Tuning a nanobody against a DUF1566 protein

The target was a DUF1566 domain-containing protein from the bacterial family Comamonadaceae. Its binding site combined strands and neighbouring loops, with aromatic side chains set among many acidic ones.

Target sequence: MKVHPNTLPAVLPAFGSVIAGQGGMLAAILRGPIVDGIEQPPFALLVSDATEGEFEDIAWGEYGKDVPGTSSRTDGKANTEAMALTNCPAALRVRELVIDGHSDWYLPSLGELNSAAANVPELFSTEDYYWTSTQHSRLTAFVQDFEDGNSTWGDKGGERRVRAFRRTPLDALTT

Starting nanobody (VHH): EVQLVESGGGLVQAGGSLRLSCVASGIPSLSDFMAWYRQPPGNERDWVATIDKKQNNYADSVKGRFTVSRDNAKNTLYLQMNSLEPEDTATYYCWDPQYEIWGQGTLVTVSS

Here is the predicted structure of the unmutated complex.
């Protein structure tokens, strides 16, 4: 069956399944952004395997420092890029990754990590909070708890887990 | 009304210890995320320590000397401060981001 750019495939892989050649597992299907009044195609959100793409004891950024351009609750790629410009450790750590030949890994936004918590919570540790790329204030950024599924804030200088994500077009999900 | 009241501040000599308390009232239990901040004279508030469900975190300047803890039965957050230095002189505040409230602060003065 032929998949149109703005529709979902007739058959989707299971959430949590490895997507061959894409470096990770299917975490979510998200709507494309609205650009000039036109909704872009939906995309697949992929989570890296923990052995290659999860790191402990990482600070979000420098304590007390506002990082412009990181307020998006839905665009972790843009947030991560802005974090990297100011050398935020959480962004730098995931940005250096190459997995399955892909180098476009980023720190998920609040909304992106919420989607993973809804679909694939079993892929994450319950021992620590995970950083999102979404700044809450000069002092704090959003974190995701996989024990209870809630989101809250963490002090940016506090060390927490990070997990790398990437996006891929839906046609990369075909079997 | 949710209120935070700090106590335990005072004058102490360098190398000494103090234990600060922050009592929360108007809520059935302390929020999961609580923090200590301090404001040195003439400066902005600086983060000191955070306690949450998973872990405690400390500013580099206080690691190994300060310990944050809580007693949920007393709705009280504590800050144990050891090996105090003159640079620790500040008004200390507890912060509850869930209710977006600060306490009134307690002054700590460390003399040389």

None of these nanobodies was made or assayed, so every structure and outcome here was computed. Residues are numbered sequentially along each chain, not by an antibody scheme.

At the start, the nanobody's F33 in CDR1 lay against target W153, G154 and D155. In CDR2, D52 formed a salt bridge with target R160, while K54 paired with target D145 and E147. Framework and CDR3 residues added further contacts. Each mutant was built on the best design so far and compared with it.

1. Q55→R made the nanobody a better predicted binder than the starting design. In CDR2, the glutamine had hydrogen bonded to the backbone of target E159. The arginine instead formed salt bridges with target D57 and D128, suggesting that a long, positive side chain suited these acidic loops. The nanobody's F33 also picked up contacts with target Y129 and T152. R55 was carried forward.

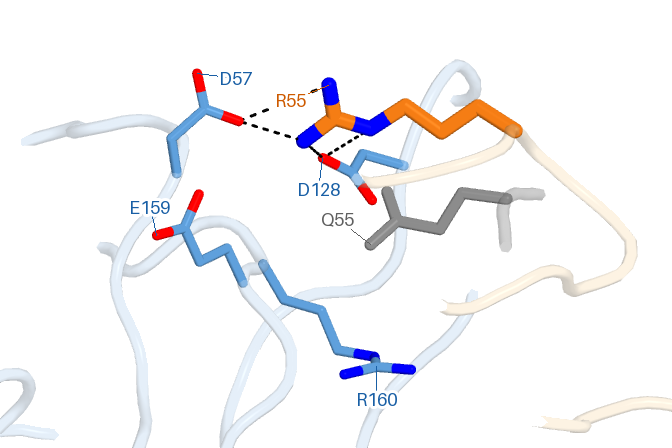
Q55→R beside target D57, D128, E159 and R160, with the old side chain in gray, the new one in orange and target residues in blue. The close-ups each come from a single predicted structure, whose polar contacts are dashed; the text counts only contacts that most of the models share.

2. Upon D52→F + N57→W + W95→L, the complex was predicted to form less readily. F52 still rested on target Y129 but could not pair with target R160, and nearby K54 lost its contacts with target T126, D128 and Y129. W57 reached target D128, while position 95 in CDR3 traded target L139 for D155. The losses in CDR2 may have outweighed these new contacts, and the mutant was dropped.

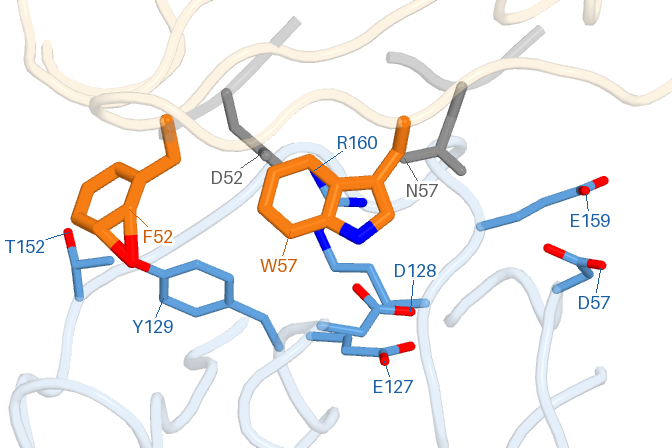
N57→W and D52→F, with target residues including D128, Y129 and R160.

3. With F33→V + R55→H + N57→E, predicted affinity diminished. F33 had nestled against target Y129, T152, G154 and R160, whereas the smaller valine only grazed the surface. H55 lost both of arginine's salt bridges. E57 hydrogen bonded to the backbone of target E159 but brought a negative charge close to target D128. Any of the three could have hurt, and none was kept.

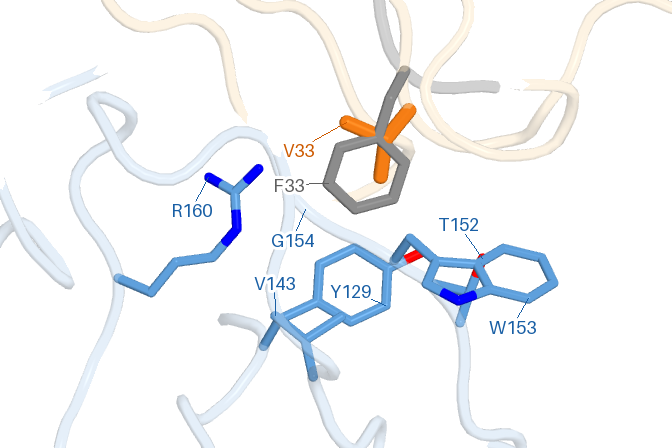
F33→V among target Y129, V143, T152, W153, G154 and R160.

4. What T50→Y + K54→Q + Q98→L did to modelled binding was weaken it greatly. The mutant could not be placed reliably on the target, leaving its contacts unknown, and it was discarded. T50 and Q98 had made only glancing contact, so removing the charge that paired K54 with target D145 and E147 was a plausible cause. A bulky tyrosine at position 50 might also have crowded the interface.

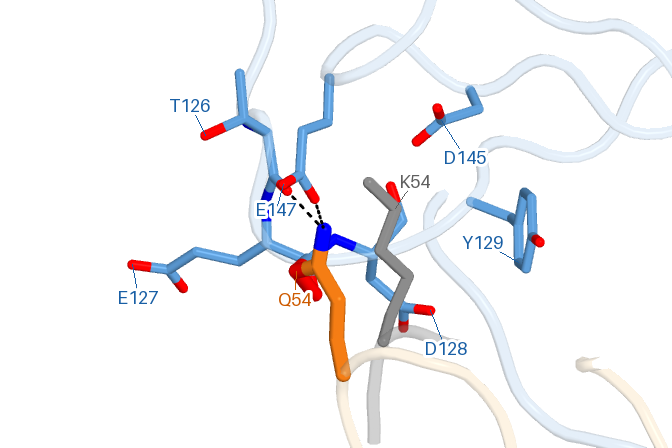
K54→Q, with target residues including T126, Y129, D145 and E147.

5. For Q98→N, computed binding was essentially unaltered. Both amide side chains merely brushed target W153 from CDR3, so shortening this one seemed to change little. The best design so far kept Q98.

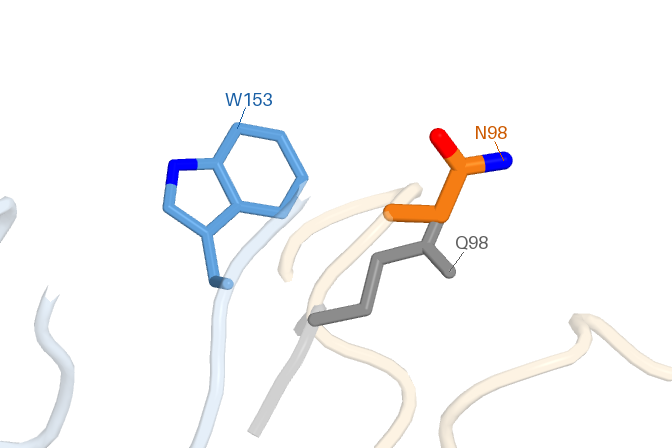
Q98→N next to target W153.

6. It seemed that F33→R + R55→L left predicted affinity far lower. No dependable binding arrangement emerged, so only the old contacts offered clues. The pair removed both the ring that lay against target Y129 and R160 and the charge that engaged target D57 and D128. An arginine at position 33 might also have been repelled by target R160. Neither substitution was kept.

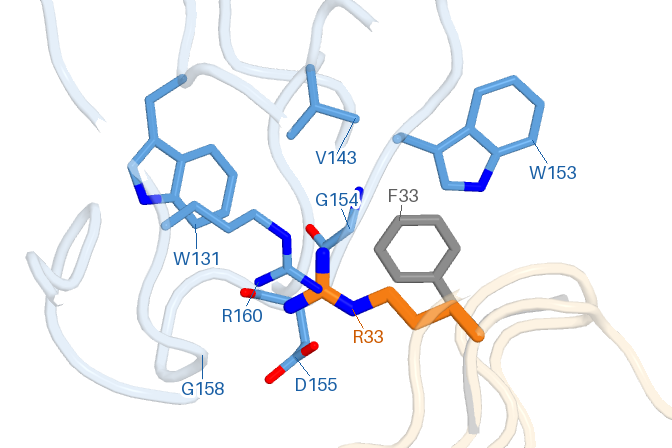
F33→R laid onto the earlier design's pose, near target residues including W153, D155 and R160.

7. Relative to the best design so far, F33→Y + T50→E made a poorer predicted binder. Y33 hydrogen bonded to target D155 but gave up phenylalanine's contacts with target Y129, T152 and R160. In CDR2, E50 gained a salt bridge with target R160 while sitting close to the negative charge of target D155. The new polar bonds apparently did not repay those costs, and the mutant was set aside.

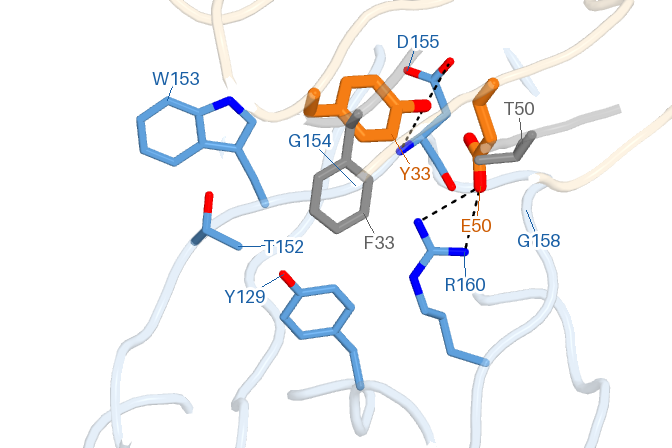
F33→Y and T50→E, with target residues including Y129, D155 and R160.

8. Upon F33→Q + K53→S + P97→D, the modelled complex formed about as readily as before. Q33 replaced aromatic packing with hydrogen bonds to the target's R160 and W153 backbone. S53 lost a salt bridge to target D148, and D97, like the proline, hardly met the target. The new hydrogen bonds, including one from the nanobody's D32 to target Y129, may have balanced the losses. The best design so far stayed unchanged.

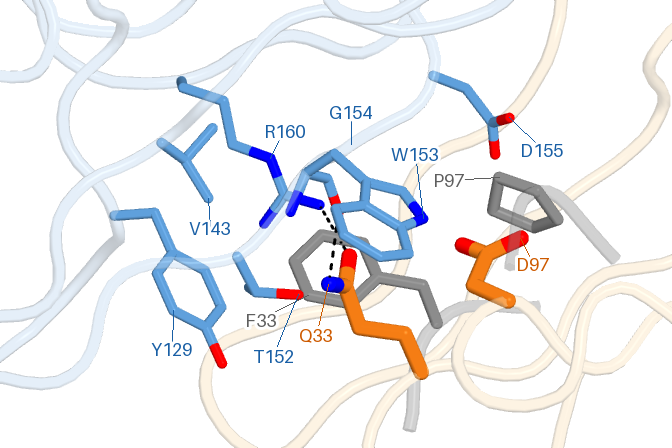
F33→Q and P97→D, with target residues including Y129, W153 and R160.

9. With L30→R + P97→I, predicted affinity improved. In CDR3, proline had only skimmed the target, whereas isoleucine settled against target G154 and D155. The nanobody's W95 also gained contact with that aspartate. Glycine leaves a strand's backbone accessible, which may have suited a branched hydrophobic neighbour. Position 30 in CDR1 made no lasting contact before or after, so I97 offered the more visible explanation, though it was not tested alone. Both were carried forward.

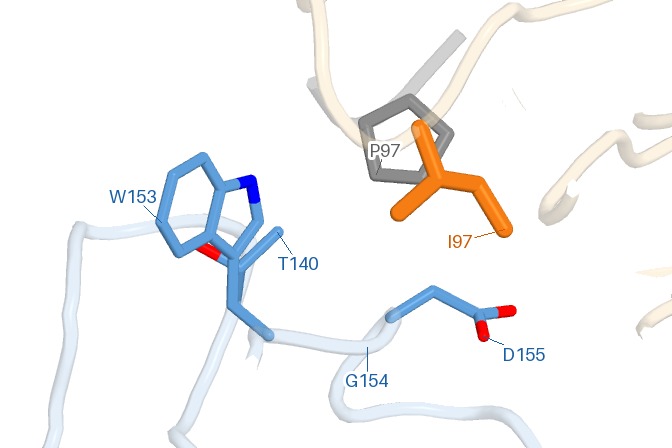
P97→I beside target T140, W153, G154 and D155.

10. The effect of F33→L + K53→N + I97→M was to weaken predicted binding sharply. Leucine made only faint contact where F33 had pressed against target Y129, T152 and R160. Position 53 remained marginal, and M97 kept the contacts with target G154 and D155 while adding a backbone hydrogen bond to target W153. Losing the ring was the likeliest cause, although framework contacts shifted too. The mutant was dropped.

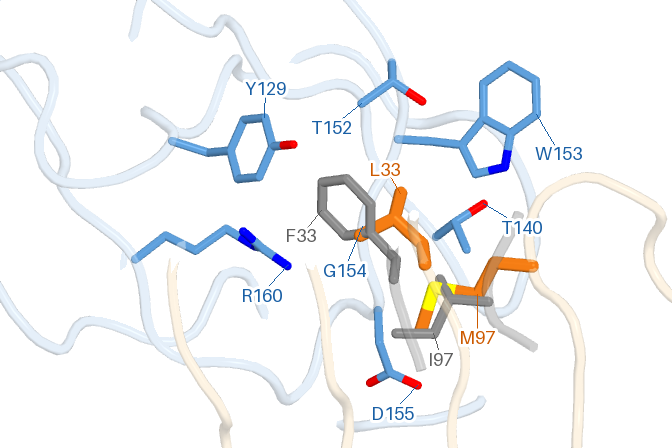
I97→M and F33→L, with target residues including Y129, W153, G154 and R160.

11. For P28→D + Q98→N, computed binding was tighter. N98 hydrogen bonded to target T152 and the W153 backbone, though Q98 had by now been bonding to both residues too. Elsewhere, F33 gained contacts with target V143 and W153, and W47 hydrogen bonded to target D155, while some framework packing was lost. Position 28 in CDR1 had no stable contact in either form. Since Q98→N alone had been neutral, the gain may have depended on D28 or on the newly acquired R30 and I97. Both substitutions were kept.

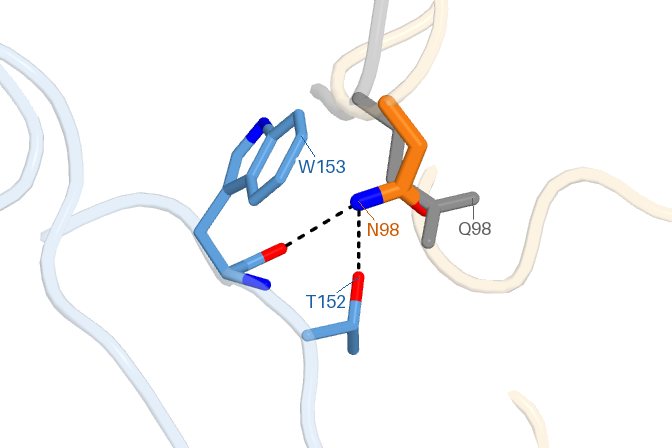
Q98→N beside target T152 and W153.

12. N98→S + E100→R appeared to leave predicted affinity much lower. The shorter serine lost the hydrogen bonds to target T152 and W153. Also in CDR3, R100 leaned on target W153 in place of glutamate's hydrogen bond to target H136, and I97 lost its backbone bond to target W153. This loop's hydrogen bonds probably mattered more than the added packing. The mutant was not kept.

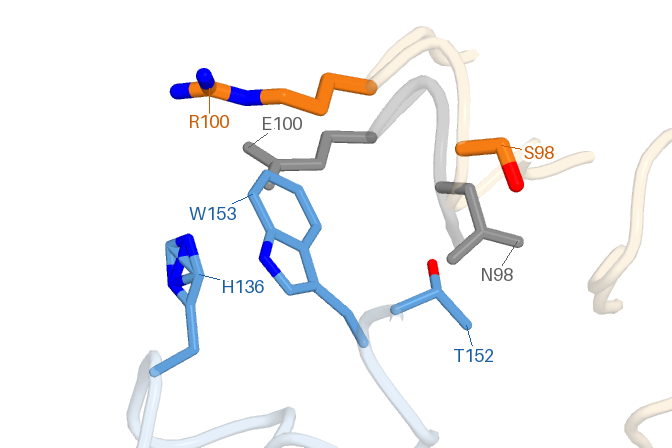
E100→R and N98→S near target H136, T152 and W153.

13. Compared with the best design so far, D32→S + K53→R + N57→S gave a better predicted binder. The local contacts did not explain this. S32 made no persistent contact, R53 lost lysine's salt bridges to target D145 and D148, and S57 lost a hydrogen bond to the backbone of target E159. The nanobody may have seated itself differently, since R45, W47 and K54 gained packing against target Y63, E159 and T126, respectively, while some other contacts disappeared. All three were carried forward.

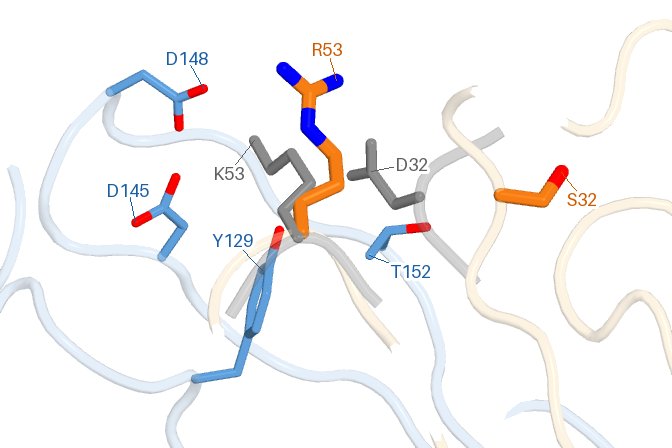
K53→R and D32→S near target Y129, D145, D148 and T152.

14. Upon T50→K + S57→K + N98→F, the complex was predicted to form far less readily, and its geometry was too uncertain to interpret. The substitutions removed the side chains that hydrogen bonded to target D155 from position 50 and to target T152 and W153 from position 98. Extra positive charge was apparently no substitute, even on this acidic surface. The mutant was discarded.

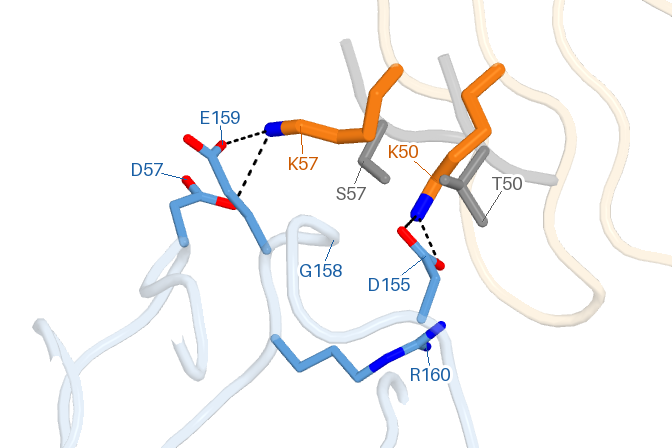
T50→K and S57→K, with target D57, D155, G158, E159 and R160.

15. With D52→E, predicted affinity fell steeply. Both acids lay against target Y129, paired with target R160 and sat near target D128, so the contacts did not account for the drop. The extra methylene may have been hard to accommodate in this part of CDR2. D52 stayed.

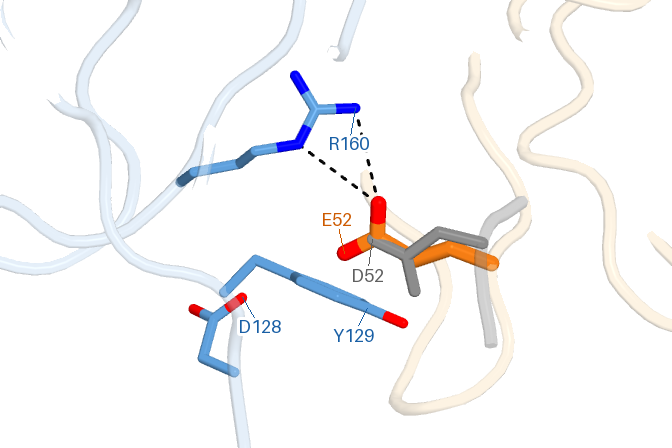
D52→E beside target D128, Y129 and R160.

The best design overall was mutant 13, which was predicted to bind far better than the starting nanobody. It carried P28→D + L30→R + D32→S + K53→R + Q55→R + N57→S + P97→I + Q98→N.

Final sequence: EVQLVESGGGLVQAGGSLRLSCVASGIDSRSSFMAWYRQPPGNERDWVATIDRKRNSYADSVKGRFTVSRDNAKNTLYLQMNSLEPEDTATYYCWDINYEIWGQGTLVTVSS

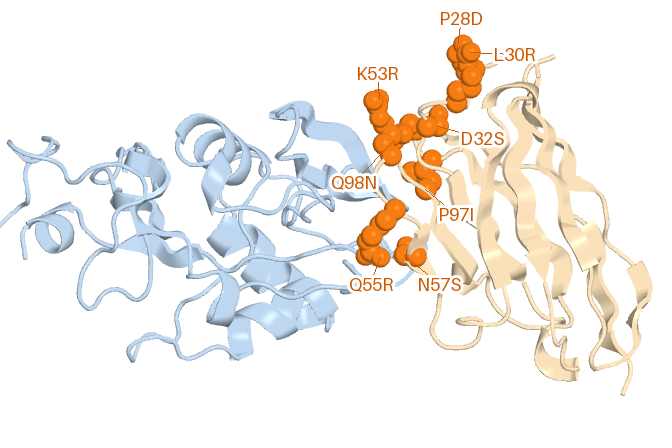
The final complex, with the target in pale blue, the nanobody in pale orange and side chains that differ from the start as orange spheres.

So what did this target want from a binder? In CDR2, the predictions favored precisely placed charges: R55 for target D57 and D128, K54 for target D145 and E147, and the short acid D52 for target R160. Positions 55 and 52 had the cleanest evidence, because each was changed alone.

Along the target strand from T152 to D155, the predictions favored phenylalanine at nanobody position 33, a hydrophobic isoleucine at 97 and a hydrogen-bonding asparagine at 98, with a small, polar threonine at 50. The nanobody's W95 covered target L139 and T140. Its framework completed the interface, with Y37, R45 and W102 against target Y63, and W47 on the target loop from G157 to E159.

The predictions argued against lengthening D52. They also disfavored mutants with larger residues at 50, without the positive charge at 54 or 55, or without the hydrogen bonds at 98, although those changes always came in combinations. Replacing F33 broke even only in the mutant where glutamine supplied hydrogen bonds instead. Adding positive charge indiscriminately did not help, and the charges that carried the modelled interface were those with a partner within reach.